# Reading a nanobody interface, candidate by candidate

The target is a KANL3/Tex30 alpha/beta hydrolase-like domain-containing protein from a Dehalococcoidia bacterium. Its site combines a hydrophobic helical surface with loops bearing basic side chains, prolines and aromatic rings.

Target sequence: MFLKPTVSRAEGLVIGGKSMGGRIASMVAEEAGVAGVVCFGYPFHPPGKPDRLRTAHLEPIRTPVLILQGERDPFGRREEVAGYGLSEQVRLHWLVDGDHGLKPRKASGRTEAENLAEAVGEAARFVFEVTGG

Starting nanobody: QVQLQESGGGLVQAGGSLRLSCAASGRTSGISEMGWYRQAPGKERELVATILNIGITDYADSVRGRFTIARDNAKNTVYLQMNSLNPEDTAVYYCNADDGGYDPYSAKFYWGQGTQVTVSS

The two are predicted to dock like this:
Amino acid sequence: MFLKPTVSRAEGLVIGGKSMGGRIASMVAEEAGVAGVVCFGYPFHPPGKPDRLRTAHLEPIRTPVLILQGERDPFGRREEVAGYGLSEQVRLHWLVDGDHGLKPRKASGRTEAENLAEAVGEAARFVFEVTGG
Amino acid sequence: QVQLQESGGGLVQAGGSLRLSCAASGRTSGISEMGWYRQAPGKERELVATILNIGITDYADSVRGRFTIARDNAKNTVYLQMNSLNPEDTAVYYCNADDGGYDPYSAKFYWGQGTQVTVSS
Repeated sequence: MFLKPTVSRAEGLVIGGKSMGGRIASMVAEEAGVAGVVCFGYPFHPPGKPDRLRTAHLEPIRTPVLILQGERDPFGRREEVAGYGLSEQVRLHWLVDGDHGLKPRKASGRTEAENLAEAVGEAARFVFEVTGG
Repeated sequence: QVQLQESGGGLVQAGGSLRLSCAASGRTSGISEMGWYRQAPGKERELVATILNIGITDYADSVRGRFTIARDNAKNTVYLQMNSLNPEDTAVYYCNADDGGYDPYSAKFYWGQGTQVTVSS
């Protein structure tokens, strides 16, 4: 039997998405009262425009956010993101040599399937963690 | 092929209000996000407020609660209501439009020419 939560906020929910969907989820998370946000490939800035940051709401955010990001993602590379002033509630998990789709180059020694499996595993651990397991 | 035209800037005393408008014309069907940036003398251009075509907004901390962004999708126009202005809000305000939020590699970004806002004490 499935039982609905009795509280007025969405405290038992984790929301998220890929790219723009993940960004939108993170923008509505505090108003919605969700337990956490998962984003696959957060679009920190447009490719080639690193000064056009989409991080203003992530600086003060108090909702846990997991971002699963490829190291070579042109929307926010590992070395760029290290300098951002993100809330302690925002956790980055980096996928080796991954692009915006988490796809690594062949020379990296990793496959797309391995990066995706790692990302899904990390997301599952995060969901368990923020929903009280 | 999007043109942005700002209006509504000017001189106002501290504590006052202004409303900026930015009308988009041209090939506007792909615009997914519009917003306002500002650049004060000697400072870098910074985000003020942004609004997605689905109505979700975001604001710089320095203006939150004082400024309100609104969008009329039918007119492809964005407005910035600026209340409780102080001298630190003095800047050139630039309208911006982003038409590529759904296509990661073909994003196009358009800027207006800017409108001056001056807040005197």

Every structure and binding outcome here comes from computer prediction, not measurement. Numbering is sequential along each chain, with no antibody scheme. Mutations always belong to the binder, and each candidate is made from the running best and compared with it.

## 1. I56V, N96T and D98P

Binder I56, in CDR2, rests on target M27 and V28. In CDR3, N96 hydrogen-bonds to target R52 and D98 forms a salt bridge with target R54. How would you describe the impact of I56V, N96T and D98P on binding?

Strongly negative, by prediction, so the starting design stays. No reliable pose emerges. Proline cannot keep the salt bridge and may distort the loop, though any of the mutations could contribute.

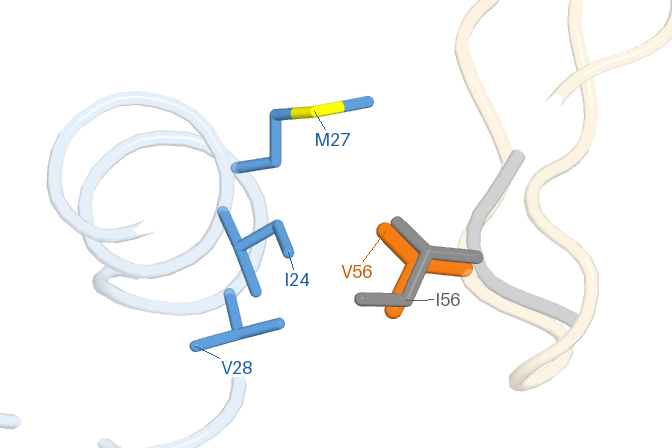
I56V near target I24, M27 and V28, with the old side chain gray, the new one orange and target residues blue. Here and below, any dashes link polar atoms that lie close in one sampled model; the text follows the consensus of the predictions, so the two can differ.

## 2. I56V, Y105W and F109E

Binder I56 lies on target M27 and V28, while in CDR3, Y105 touches target P74 and F109 meets target P46 and K49. True or false: I56V, Y105W and F109E would boost affinity?

True, predicted affinity rises, and this becomes the running best. V56 keeps the same partners, W105 spreads across target P47, P74, F75 and H100, and E109 forms salt bridges with target K49 and R52. Binder D98 loses target R54. A broader ring and a complementary charge plausibly outweigh that loss, but their shares are unknown.

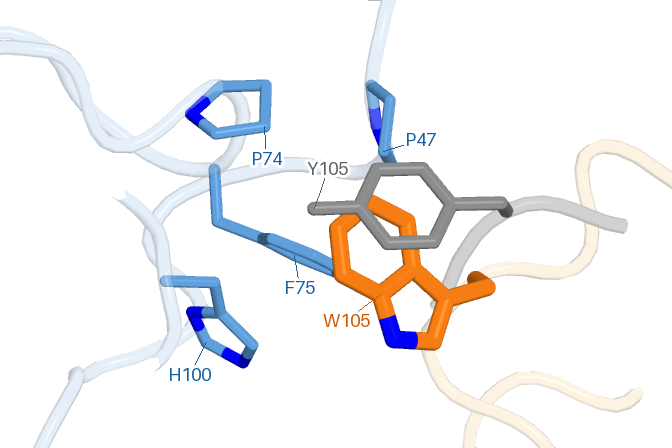
Y105W beside target P47, P74, F75 and H100.

## 3. G30S and W105Y

Binder G30, in CDR1, has no lasting target contact, whereas W105 covers target P47, P74, F75 and H100. Can you tell me whether G30S with W105Y improves or worsens binding?

Neither; the prediction looks about neutral, and the running best stands. S30 stays uninvolved, Y105 retains only target P74, and binder D98 regains target R54. That salt bridge may offset the lost packing, so tryptophan does not appear essential.

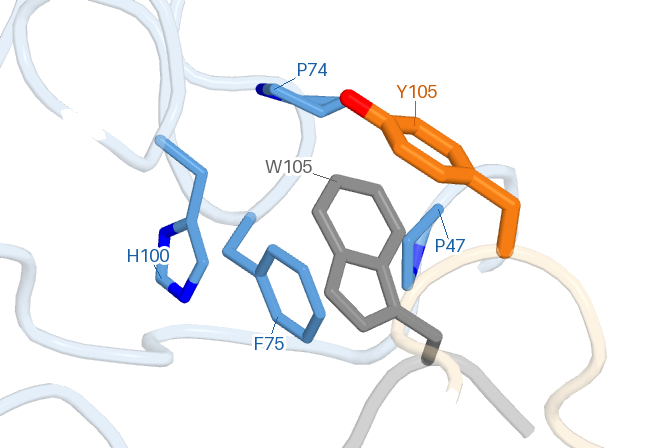
W105Y beside target P47, P74, F75 and H100.

## 4. E33P and W105Y

Binder E33, in CDR1, forms a salt bridge with target R23, and W105 occupies the patch around target P74 and F75. Hypothetically, would E33P with W105Y make binding worse or better?

Much worse in the model, with no dependable pose, and neither is kept. Since candidate 3 tolerates W105Y, suspicion falls on E33P, which removes the charge and constrains the backbone.

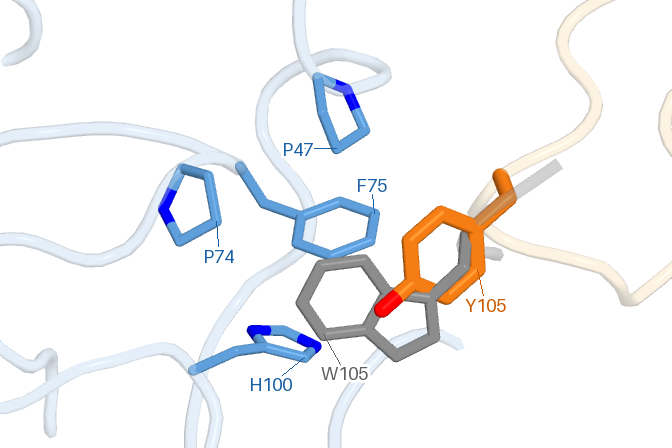
W105Y with target P47, P74, F75 and H100 drawn.

## 5. D98E and P104S

In the running best, binder D98 pairs with target R52, and P104, in CDR3, leans on target F75. What impact would you expect from D98E and P104S?

A large negative one, most likely, so both are dropped. E98 pairs with target R54 instead, and S104 holds no lasting contact. Binder Y102 gains target M20, but W105 loses target F75 and H100. The longer acid or the small serine may reposition the loop.

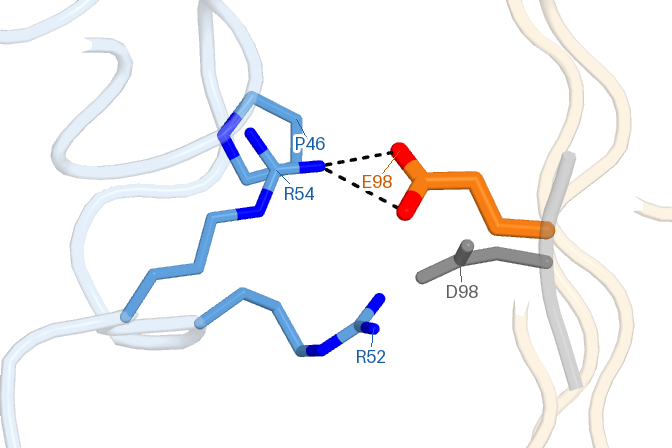
D98E near target P46, R52 and R54.

## 6. E33D and A107W

Binder E33 pairs with target R23, and the backbone of A107, in CDR3, hydrogen-bonds to target K49. True or false: E33D with A107W would strengthen binding?

False; computed affinity falls sharply, and the running best is unchanged. D33 bridges to target R23 and R54. W107 meets target P46 but lacks the backbone bond, and binder W105 loses target H100. Bulk at 107 may displace the loop, although the shorter acid could also matter.

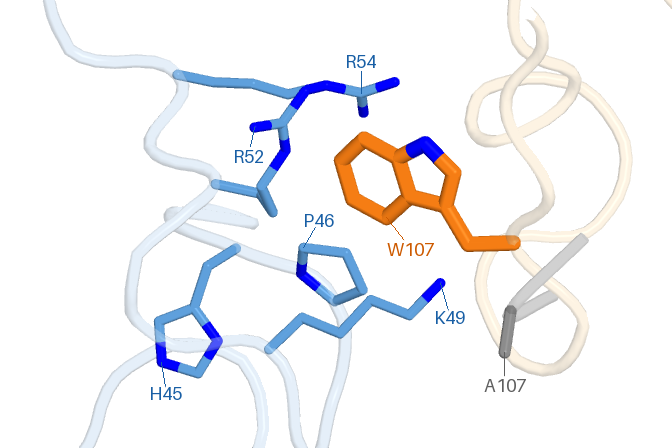
A107W near target P46, K49 and R52.

## 7. D58E, G101F and W105Y

Binder D58, in CDR2, hydrogen-bonds to the side chain and backbone of target H57. G101, in CDR3, grazes target M20, and W105 sits among target P47, P74, F75 and H100. Do D58E, G101F and W105Y improve or worsen binding?

They are predicted to worsen it greatly, and none is kept. Yet E58 holds target H57 and adds target R23 and A56, F101 lies against target M20 and I24, and Y105 keeps target F75 and H100. These contacts do not explain the decline.

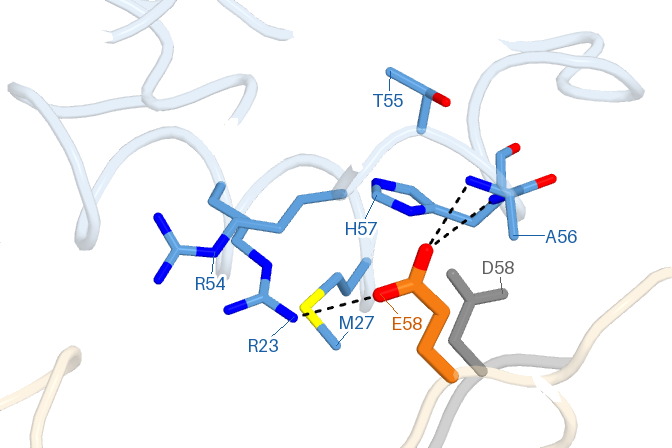
D58E near target R23, A56 and H57.

## 8. L52Y and D58E

In CDR2, binder L52 rests against target I24, and D58 bonds to target H57. Suppose we make L52Y and D58E: is binding worse or better?

Far worse, the model says, and it finds no convincing pose. The running best stays. Tyrosine may be too large for leucine's place against the helix, but D58E also appears in candidate 7 and could share the blame.

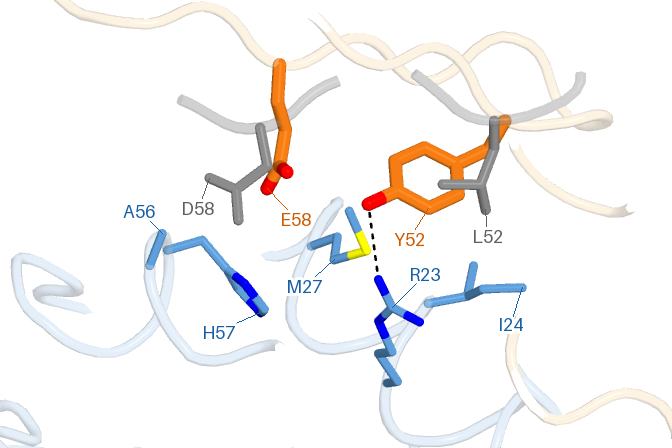
L52Y and D58E near target R23, I24, M27 and H57.

## 9. L52Y and G100M

Binder L52 contacts target I24, while G100, in CDR3, only brushes target M20 and R54. How would you describe the effect of L52Y with G100M?

Strongly negative, most likely, with no trustworthy pose, so neither carries forward. L52Y is shared with candidate 8, which strengthens the suspicion of crowding, though methionine might also be too large at 100.

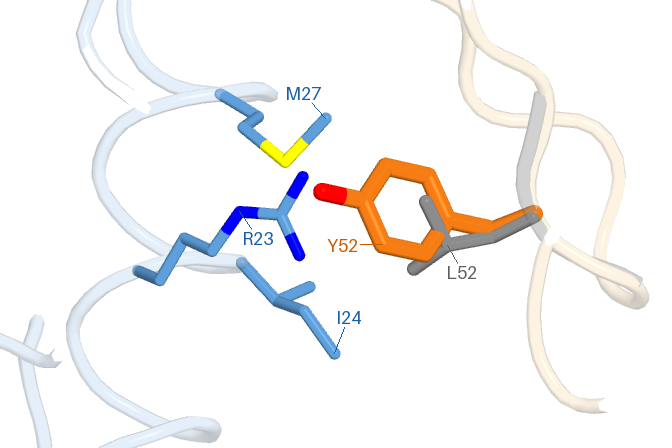
L52Y near target R23, I24 and M27, with the variant laid onto the earlier design's pose.

## 10. V56I, W105S and E109F

Binder V56 touches target M27 and V28, W105 covers the patch around target F75, and E109 pairs with target K49 and R52. True or false: V56I, W105S and E109F would raise affinity?

False; modelled affinity goes down, and the running best holds. The pose shifts. I56 adds target I24, S105 loses steady contact, and F109 lies against target P46, K49 and R52. Binder D98, Y102 and P104 gain contacts, apparently too little to replace the ring at 105 and the charge at 109.

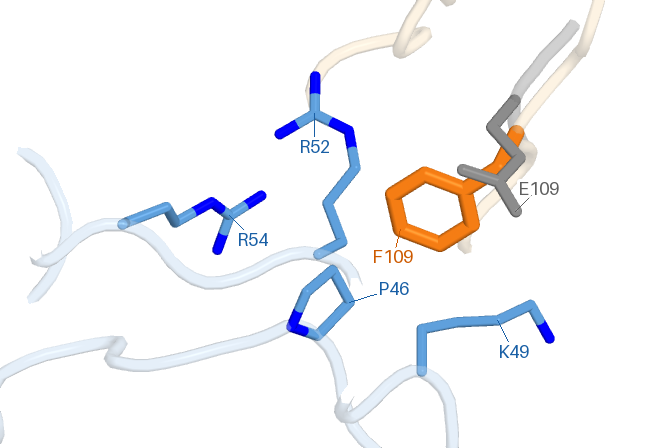
E109F near target P46, K49, R52 and R54.

## 11. T57P and W105Y

Binder T57, in CDR2, skims target M27, and W105 rests on target P47, P74, F75 and H100. Can you tell whether T57P with W105Y helps or hurts?

It hurts predicted binding, so both are left behind. P57 still skims target M27, but Y105 has no stable contact. Binder D58 loses its bond to the backbone of target H57, and D98 trades target R52 for R54. Proline may disturb the neighboring D58, with effects reaching across the interface.

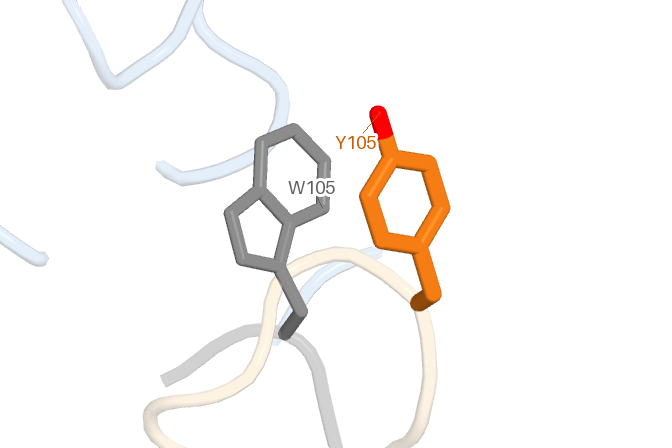
W105Y with the old binder laid onto the new pose and no target residue close enough to draw.

## 12. E33R, T50R and G101L

Binder E33 pairs with target R23, which T50, in CDR2, lightly touches. G101 grazes target M20. Hypothetically, would E33R, T50R and G101L leave binding worse or better?

Much worse by computation, with no credible pose, and all are discarded. The likeliest cause is repulsion, because the new arginines sit where they would face target R23. This says little about G101L itself.

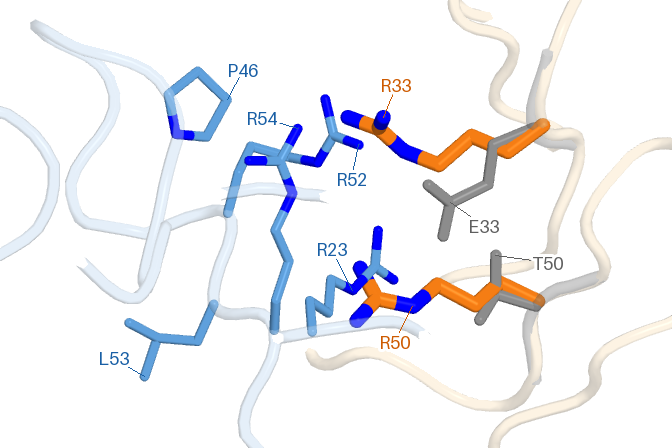
E33R and T50R near target R23, R52 and R54, with the variant laid onto the earlier design's pose.

## 13. G100S and P104E

Binder G100 brushes target M20 and R54, and P104 leans on target F75. What is the impact of G100S with P104E?

Positive, most likely, and this becomes the running best. S100 remains marginal, while E104 hydrogen-bonds to target S19 and lies against target M20 and F75. Glutamate plausibly offers both a nonpolar stem for packing and a polar tip, though serine's contribution cannot be separated.

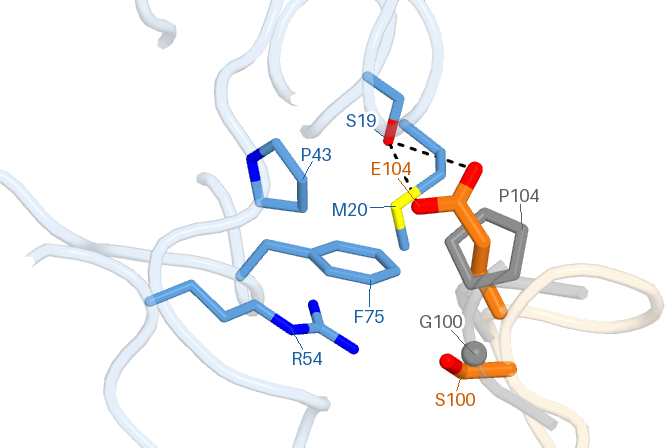
P104E and G100S near target S19, M20, R54 and F75.

## 14. G101L and A107S

In the running best, binder G101 has no persistent contact, and A107 only grazes target K49. True or false: G101L with A107S would boost affinity?

True, predicted affinity goes up, and both join the running best. L101 lightly touches target M20 and I24, and the backbone of S107 hydrogen-bonds to target K49. A small residue at 107 may leave room for that bond, but these modest contacts only partly explain the gain.

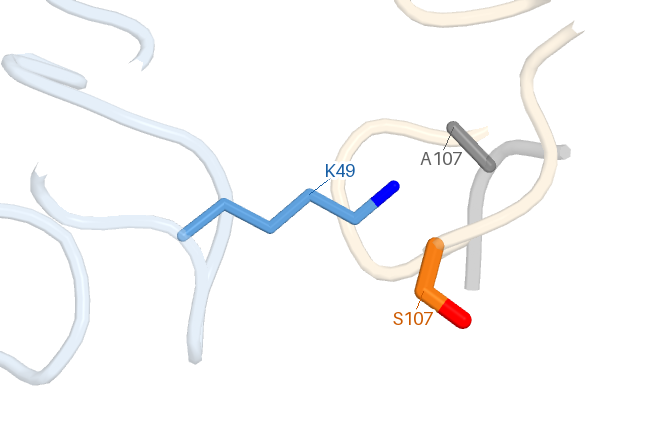
A107S beside target K49, with the old binder laid onto the new pose.

## 15. L52I, D98Y and E104F

Binder L52 rests on target I24 and M27, and D98 pairs with target R52. E104 hydrogen-bonds to target S19 and H100 while touching target F75. Do L52I, D98Y and E104F improve or worsen binding?

They worsen it greatly in the prediction, leaving no reliable pose, so the running best stays. Replacing the acids with rings probably sacrifices their polar bonds, and isoleucine's different branching may add to the cost.

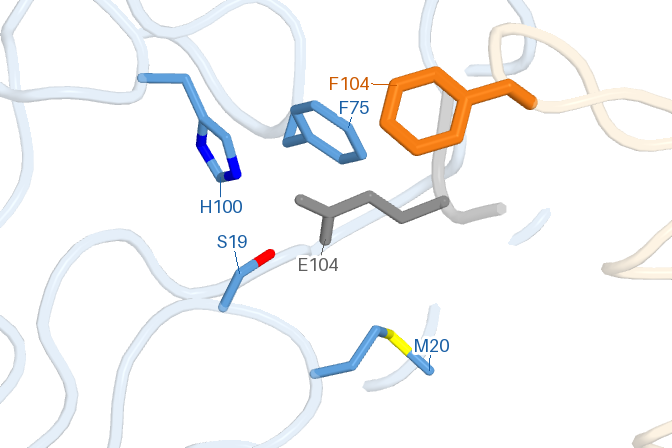
E104F near target S19, M20, F75 and H100, with the variant laid onto the earlier design's pose.

## What does this target want?

The overall best is candidate 14, carrying I56V, G100S, G101L, P104E, Y105W, A107S and F109E. It is predicted to bind far better than the start, with a confidently modelled interface.

Final nanobody: QVQLQESGGGLVQAGGSLRLSCAASGRTSGISEMGWYRQAPGKERELVATILNIGVTDYADSVRGRFTIARDNAKNTVYLQMNSLNPEDTAVYYCNADDSLYDEWSSKEYWGQGTQVTVSS

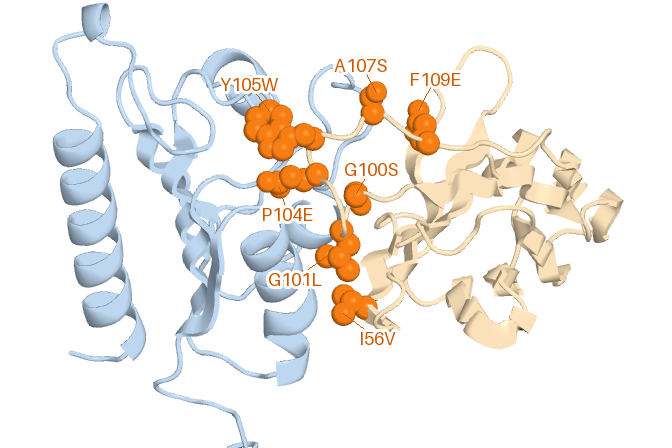
The final complex, with the target pale blue, the binder pale orange and side chains that differ from the start as orange spheres.

The predictions favor acids facing the target's basic residues: binder E33 for target R23, D98 for target R52, and E109 for target K49 and R52. Binder Y37 and N96 also hydrogen-bond to target R52, while binder D58 holds target H57.

Against the helix bearing target I24, M27 and V28, they favor aliphatic side chains, here binder L52, I54 and V56. Near target P74 and F75, they favor a ring at binder 105, tryptophan or sometimes tyrosine, beside an E104 that reaches target S19 and H100. A small residue at binder 107 suits the backbone bond to target K49.

Because the mutations come in groups, the warnings are inferences. The predictions disfavor positive charge facing target R23, proline at binder 33, 57 or 98, large rings at 52 or 107, and swapping interface acids for aromatics. Even exchanging aspartate and glutamate deserves caution, and extra contacts alone do not ensure better predicted binding.